# Reviewing a nanobody interface with an actinomycete polyketide cyclase/dehydrase

The target is a polyketide cyclase/dehydrase from Actinomycetes.

Target sequence: MWTTNYTQTTTAAPSAVWGALERLHSGTPLGPNSDAFELHGPFAVGTTLTITPQGQEPMQSTIVSLVADTTYADRTVFGDLELTFRHDLAPSADGGTTVTHTLIIDGPGSDDIGPELGPQISGDFPVAMAELLSAAEQSSE

The binder is a 113-residue nanobody (VHH), starting from: QVQLQESGGGLVQAGGSLRLSCAASGNTGSIFMMGWYRQAPGKEREFVAAILGIGVTRYADSVKGRFTISRDNAKNTVYLQMNSLKPEDTAVYYCASNGELYWGQGTQVTVSS

Folding the sequences together gives this model.
């Protein structure tokens, strides 16, 4: 298993960040750098979605974790290799939120390929985070 | 829609070599992941090799050191060079892409003793 994460804070409450996450994964772009999402059912664990990163062909993913205001994760499977994208929201003392994006690469040989492959995938986490937090902060006002 | 077309299968003696090709068409963007799977009669389909991202390669333990995956982006084509072939490598070989969203029709590889 190989993993990496990126963490930022916002003044937006967890519910506002969650609302932006749900809008994005339901198919509403948050900004010009958003991946395109198409949700194939309710926003719930087990629902499949199509993810089309900018300039790339689509891939299929499944929601594997969903706890409102707290955790969302989806997973893309390539044979016995799994790519999990997890978003964790933690309330801060001042009413805001600490948001962590995590990439998990798991399966046979993931420790060998993760250090090279992982940064190629997680490299857009700062931009994606900035768009998420901007959207959450706008909806708080 | 992406379409995948395999070629290069055939009959070869043990110890021999084959090169499989998988040509992608219909794509308007880059393909993040392309790979090879195989299925022998009466067995489950198994992973063989993949190329991901900007050229990260992955191999099943059973083929490591004998098989090499490569990609020609200008031709939208992925290759599987299979060396030191064994009768146990006999299978239908399938090309797949992007979380197994797209599959080719398969090409037969038969390795005789």
């Amino acid at each position: 298993m190989w993993t990496t994460n990126y963490t930022q804070t916002t003044t937006a409450a967890p519910s506002a960040v969650w609302g932006a996450l749900e809008r994005l994964h339901s198919g509403t772009p948050l900004g010009p750098n958003s991946d395109a999402f198409e949700l194939h059912g309710p926003f719930a664990v087990g629902t499949t979605l199509t993810i089309t990163p900018q300039g790339q062909e689509p891939m299929q993913s499944t929601i594997v974790s969903l706890v409102a205001d707290t955790t969302y994760a989806d997973r893309t499977v390539f044979g016995d290799l799994e790519l999990t994208f997890r978003h964790d929201l933690a309330p801060s003392a001042d009413g805001g939120t600490t948001v962590t994006h995590t990439l998990i690469i798991d399966g046979p040989g993931s420790d060998d390929i993760g250090p090279e492959l992982g940064p190629q995938i997680s490299g857009d986490f700062p931009v994606a985070m900035a768009e998420l937090l901007s959207a959450a902060e706008q909806s708080s006002e | 829609q992406v379409q995948l077309q395999e070629s290069g299968g055939g009959l070869v003696q043990a110890g021999g070599s084959l090169r499989l090709s998988c040509a992608a068409s219909g794509n308007t963007g880059s393909i993040f992941m392309m790979g090879w799977y195989r299925q022998a009669p009466g067995k489950e389909r198994e992973f063989v090799a993949a190329i991901l991202g900007i050229g990260v390669t992955r191999y099943a333990d059973s083929v490591k050191g004998r098989f090499t995956i490569s990609r020609d982006n200008a031709k939208n084509t992925v290759y599987l060079q299979m060396n030191s072939l064994k009768p146990e490598d006999t299978a239908v070989y399938y090309c797949a892409s992007n979380g197994e969203l797209y599959w080719g029709q398969g090409t037969q590889v038969t390795v005789s003793s």

The target site comprises a loop and strand at G55–Q60, a strand and turn at T76–L81, and a loop and helical surface at P108–I121. Numbering is sequential along each chain and follows no antibody scheme. All structures and binding effects here are computed rather than measured. Each variant is built on, and compared with, the best design so far, called the reference.

## 1. S30H and I31Q

In CDR1, S30 hydrogen-bonds to the backbone of target G55 and E57, and I31 rests against E57. Carrying both substitutions, the binder is predicted to bind less well than the reference.

H30 keeps only the backbone-to-backbone bonds, Q31 still touches target E57, and binder T28 loses its side-chain bond to E57. A disturbed loop may be responsible, but neither substitution is isolated.

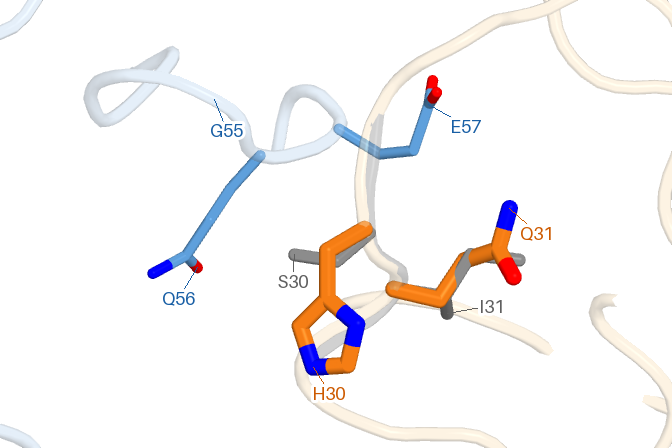
S30H and I31Q beside target G55, Q56 and E57, with old side chains gray, new ones orange and target residues blue. These views use one predicted model apiece and draw its polar contacts as dashes; some don't hold up in repeat predictions, and the text doesn't count them.

## 2. V56R and N98L

CDR2's V56 lies against target I113, E116 and L117. CDR3's N98 bonds to the backbone of target E57 and P58 and touches M59. The pair greatly weakens predicted affinity.

R56 forms salt bridges with target D112 and E116 but leaves L117. L98 meets target M59 and F78, while binder V2, N27 and T28 lose contacts with E57. Leucine cannot replace the amide's hydrogen bonds, which probably contributes.

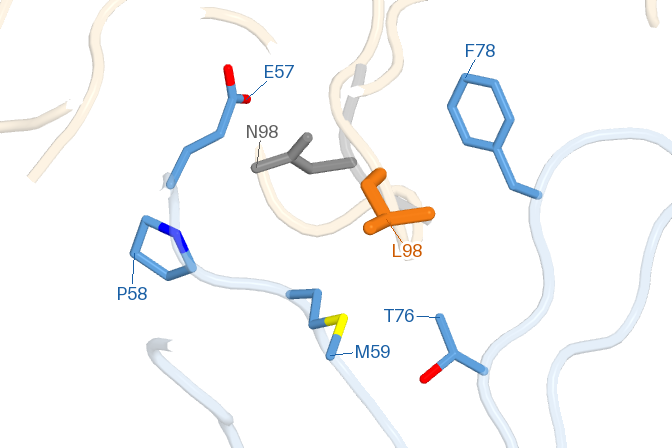
N98L beside target E57, P58, M59 and F78.

## 3. F32V and G99R

CDR1's F32 sits against target L117 and I121, while CDR3's G99 grazes T76–F78. The computed effect is strongly unfavorable.

No reliable complex emerges, so contacts offer no explanation. Losing an aromatic ring and crowding position 99 are both plausible causes.

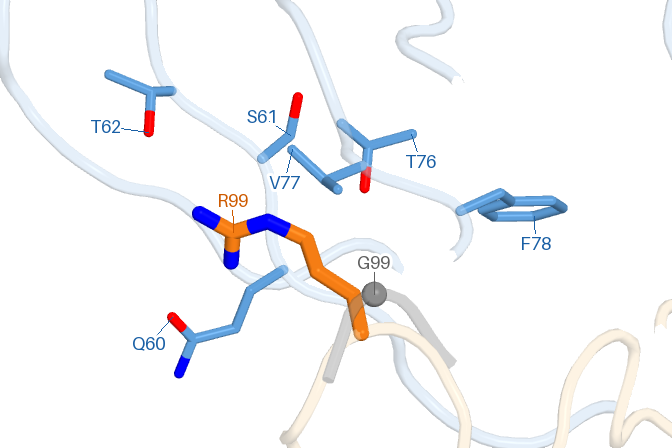
G99R near target Q60 and T76–F78.

## 4. G29R and I31L

In CDR1, the G29 backbone bonds to target E57, which I31 also touches. With these substitutions, modelled binding is impaired relative to the reference.

R29 lies along target G55–E57 without that bond, and L31 stays against E57. Binder M33 gains target T76, but T28 loses its side-chain bond to E57. The added packing apparently fails to compensate.

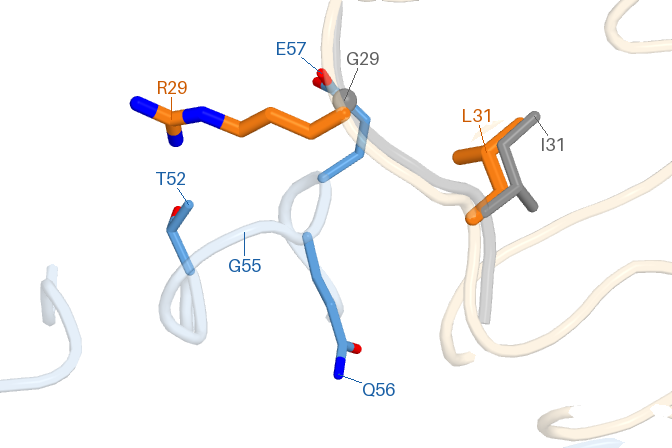
G29R and I31L beside target G55–E57.

## 5. I54L and G99S

CDR2's I54 touches target Q120 and bonds to it through its own backbone, while G99 only brushes T76–F78. The pair improves predicted affinity and enters the reference.

L54 preserves both Q120 interactions. S99 contacts target Q60 and bonds to its backbone. This small hydroxyl is the likelier source of the gain, although it is not tested alone.

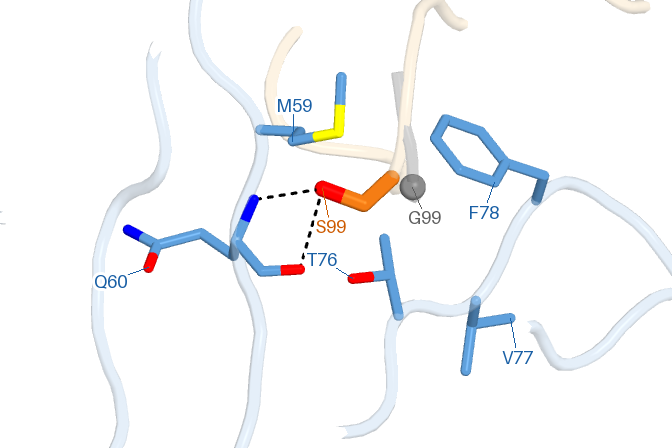
G99S among target M59, Q60 and T76–F78.

## 6. R58W and N98W

CDR2's R58 forms a salt bridge with target D80, bonds to the P108 backbone and touches L81 and I113. N98 holds the backbone of target E57 and P58. The prediction is strongly unfavorable.

W58 retains only the nonpolar contacts. W98 reaches target M59, F78 and L83 and has a backbone bond to E57, but the amide's bonds disappear, as do E57 contacts from binder V2, N27 and T28. Bulk seems a poor replacement for these polar interactions.

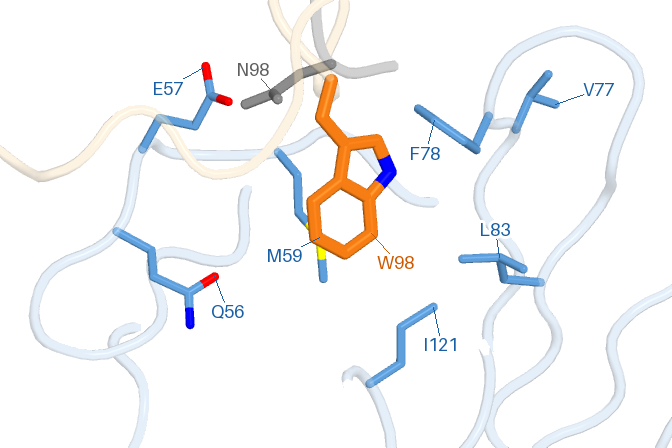
N98W among target E57, M59, F78 and L83.

## 7. R58N and N98D

R58 links to target D80 and P108, and N98 to the E57–P58 backbone. Carrying these smaller or more acidic replacements, the binder is predicted to be severely impaired.

Its placement is uncertain. On chemical grounds, asparagine may be too short to do arginine's job, and aspartate cannot donate hydrogen bonds to backbone carbonyls.

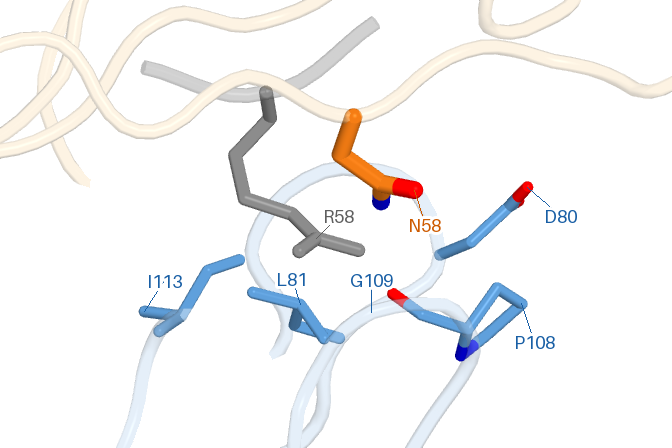
R58N near target D80, L81, P108 and I113.

## 8. T28R and N98L

CDR1's T28 bonds to target E57 through both backbone and side chain, while N98 engages the E57–P58 backbone. The substitutions sharply weaken expected affinity.

R28 merely skims target Q56. L98 touches F78 and makes a backbone bond with G79, while binder N27, G29 and S30 lose contacts with the G55–E57 loop. Both N98L variants fare badly, implicating that substitution without isolating it.

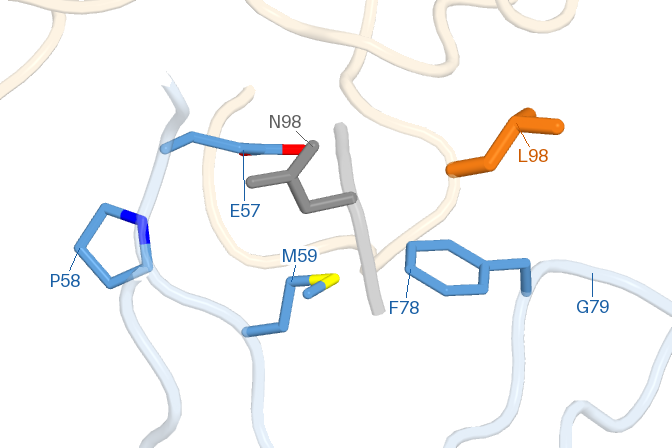
N98L beside target E57–M59, F78 and G79.

## 9. S30R and L52I

S30 pairs with the backbone of target G55 and E57 and adds a hydroxyl bond to G55. CDR2's L52 touches target F78 and L117. The modelled effect is favorable, and this variant becomes the reference.

R30 keeps the backbone pairing and I52 keeps L117. No new contact explains the gain, but the serine hydroxyl appears dispensable.

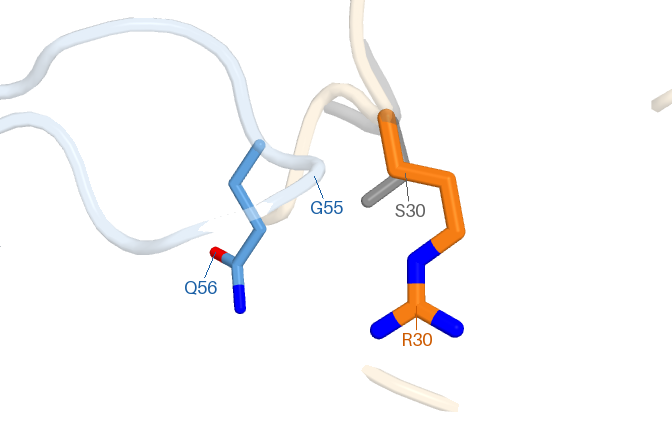
S30R beside target G55 and Q56.

## 10. G29F and R30S

Through their backbones, G29 bonds to target E57 and R30 to G55 and E57. With phenylalanine added and serine restored, predicted binding falls far below the reference.

S30 preserves the pairing, but F29 rests on target G55 without bonding to E57, and binder T28 loses its side-chain bond there. The ring may distort CDR1, although the reversion could also contribute.

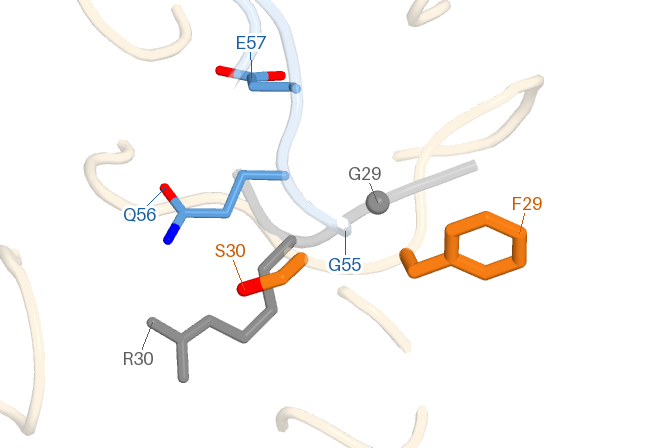
G29F and R30S beside target G55–E57.

## 11. F32Y and L101E

F32 contacts target F78 and I121, and CDR3's L101 covers P58 and M59. The pair greatly reduces computed affinity.

The complex cannot be modelled with confidence. Both substitutions bring polar groups to nonpolar surfaces, where shedding water could be costly.

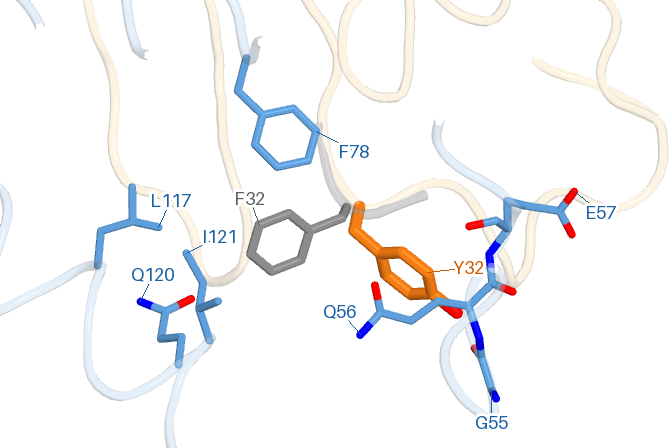
F32Y, overlaid on the earlier design's pose, near target Q56, F78, L117 and I121.

## 12. G29Y and S99L

The G29 backbone bonds to target E57, while S99 bonds to the Q60 backbone and touches F78. The predicted effect is highly unfavorable.

There is no dependable structure to inspect. Leucine necessarily removes the hydroxyl bond, and either larger side chain might crowd its loop.

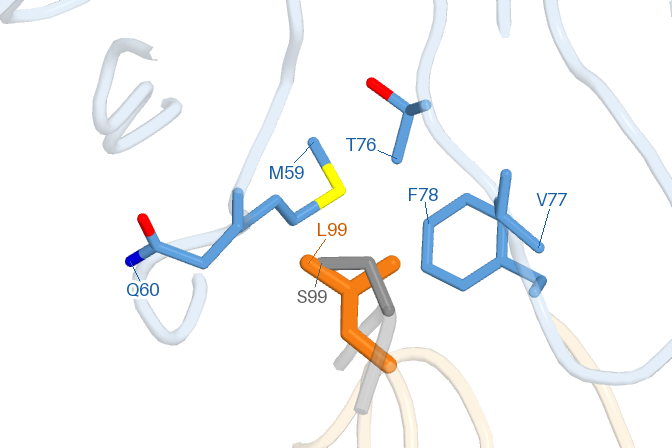
S99L near target M59, Q60 and T76–F78.

## 13. N98V and Y102E

N98 bonds to the backbone of target E57 and P58 and touches M59. CDR3's Y102 has only marginal contact with E57 and P58. Carrying both substitutions, the binder is expected to bind far less well.

V98 lies against target E57, M59 and F78, and E102 finds no lasting partner. Binder V2, N27 and T28 again lose E57 contacts, suggesting that N98 helps align the target loop with CDR1.

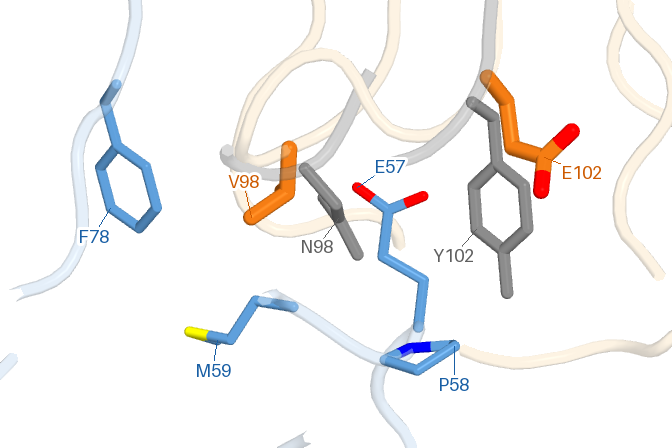
N98V and Y102E near target E57–M59 and F78.

## 14. R30Q and R58H

R30 pairs with the backbone of target G55 and E57. R58 forms the D80 salt bridge, touches L81 and bonds to the P108 backbone. The substitutions improve predicted affinity and are carried forward.

Q30 maintains the pairing. H58 hydrogen-bonds to target D80 and P108 while contacting L81 and I113. Bridging these partners may matter more than positive charge, though the gain cannot be assigned to either substitution.

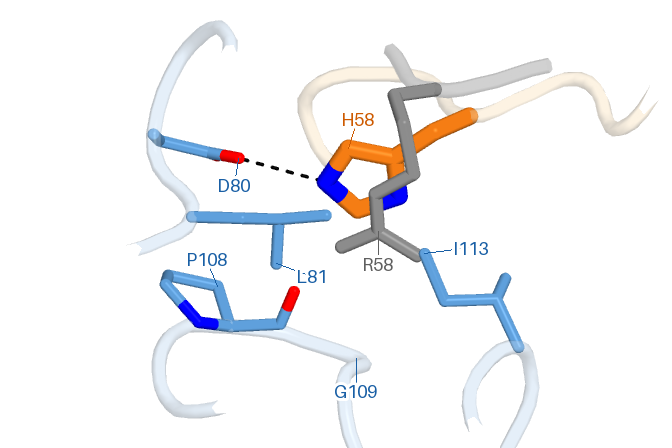
R58H among target D80, L81, P108 and I113.

## 15. T28N and G29K

T28 and G29 both make backbone bonds to target E57, and T28 adds a side-chain bond. The computed effect is about neutral, so the reference stays.

Both backbone bonds survive and K29 lies along target G55–E57. The side-chain bond at 28 is lost, as is binder S99's packing against Q60. Position 29 may tolerate a side chain when its backbone bond persists.

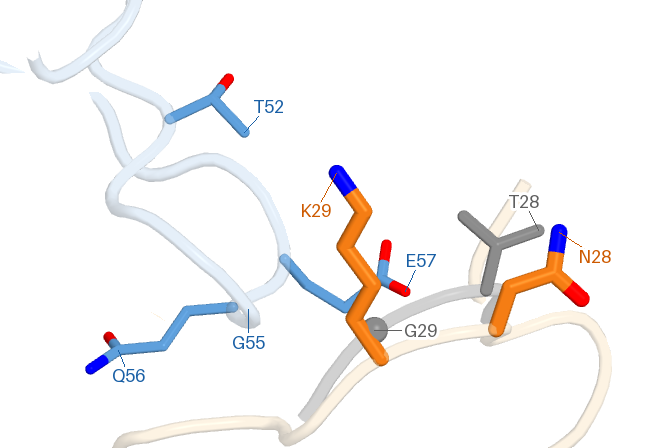
T28N and G29K beside target G55–E57.

## 16. G53K and S99R

CDR2's G53 scarcely reaches target Q120, while S99 touches Q60 and bonds to its backbone. With this pair, modelled binding is greatly impaired.

K53 makes no consistent contact. R99 leaves Q60 for target M59, T76 and F78, and binder N27 and T28 lose their hold on E57. As in the other variants with large residues at 99, limited space is a plausible cause.

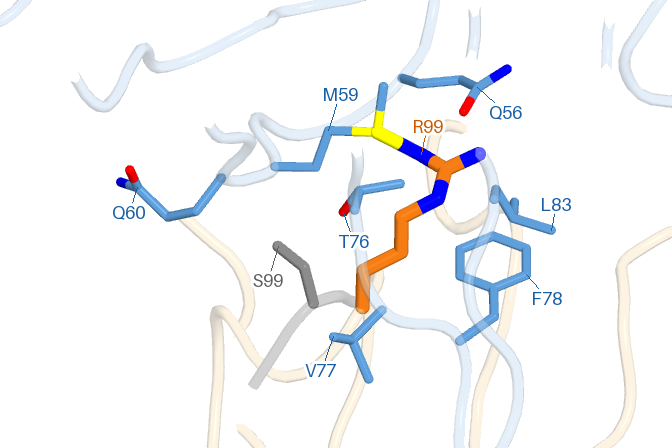
S99R among target M59, Q60, T76 and F78.

## The resulting design and what the target favors

The best design is variant 14, which carries S30Q, L52I, I54L, R58H and G99S relative to the start. Its interface is confidently modelled, and its predicted binding is far better than the starting design's.

Final sequence: QVQLQESGGGLVQAGGSLRLSCAASGNTGQIFMMGWYRQAPGKEREFVAAIIGLGVTHYADSVKGRFTISRDNAKNTVYLQMNSLKPEDTAVYYCASNSELYWGQGTQVTVSS

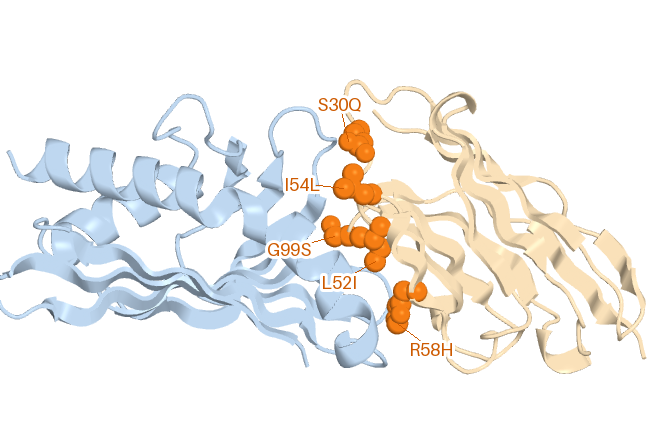
The final complex, with the target pale blue, the binder pale orange and side chains that differ from the start as orange spheres.

The predictions favor a hydrogen-bonded grip on target G55–Q60. Binder positions 28–30 supply backbone bonds, with glycine a dependable choice at 29 and glutamine or arginine accommodated at 30. Asparagine at 98 and a small hydroxyl residue at 99 secure the target backbone. At 58, histidine or arginine can link target D80 and P108.

Nonpolar contacts complete the favored interface: binder F32 and M33 on target F78, I52 and V56 on L117, L54 along Q120, and L101 on P58.

Because every substitution comes paired, the cautions remain inferences. The predictions argue against replacing N98, placing large residues at 99 or aromatics at 29, removing the polar links at 58, and shrinking F32 or adding polarity at 32 and 101. They favor preserving the backbone bonds around target E57 over adding packing or salt bridges at their expense.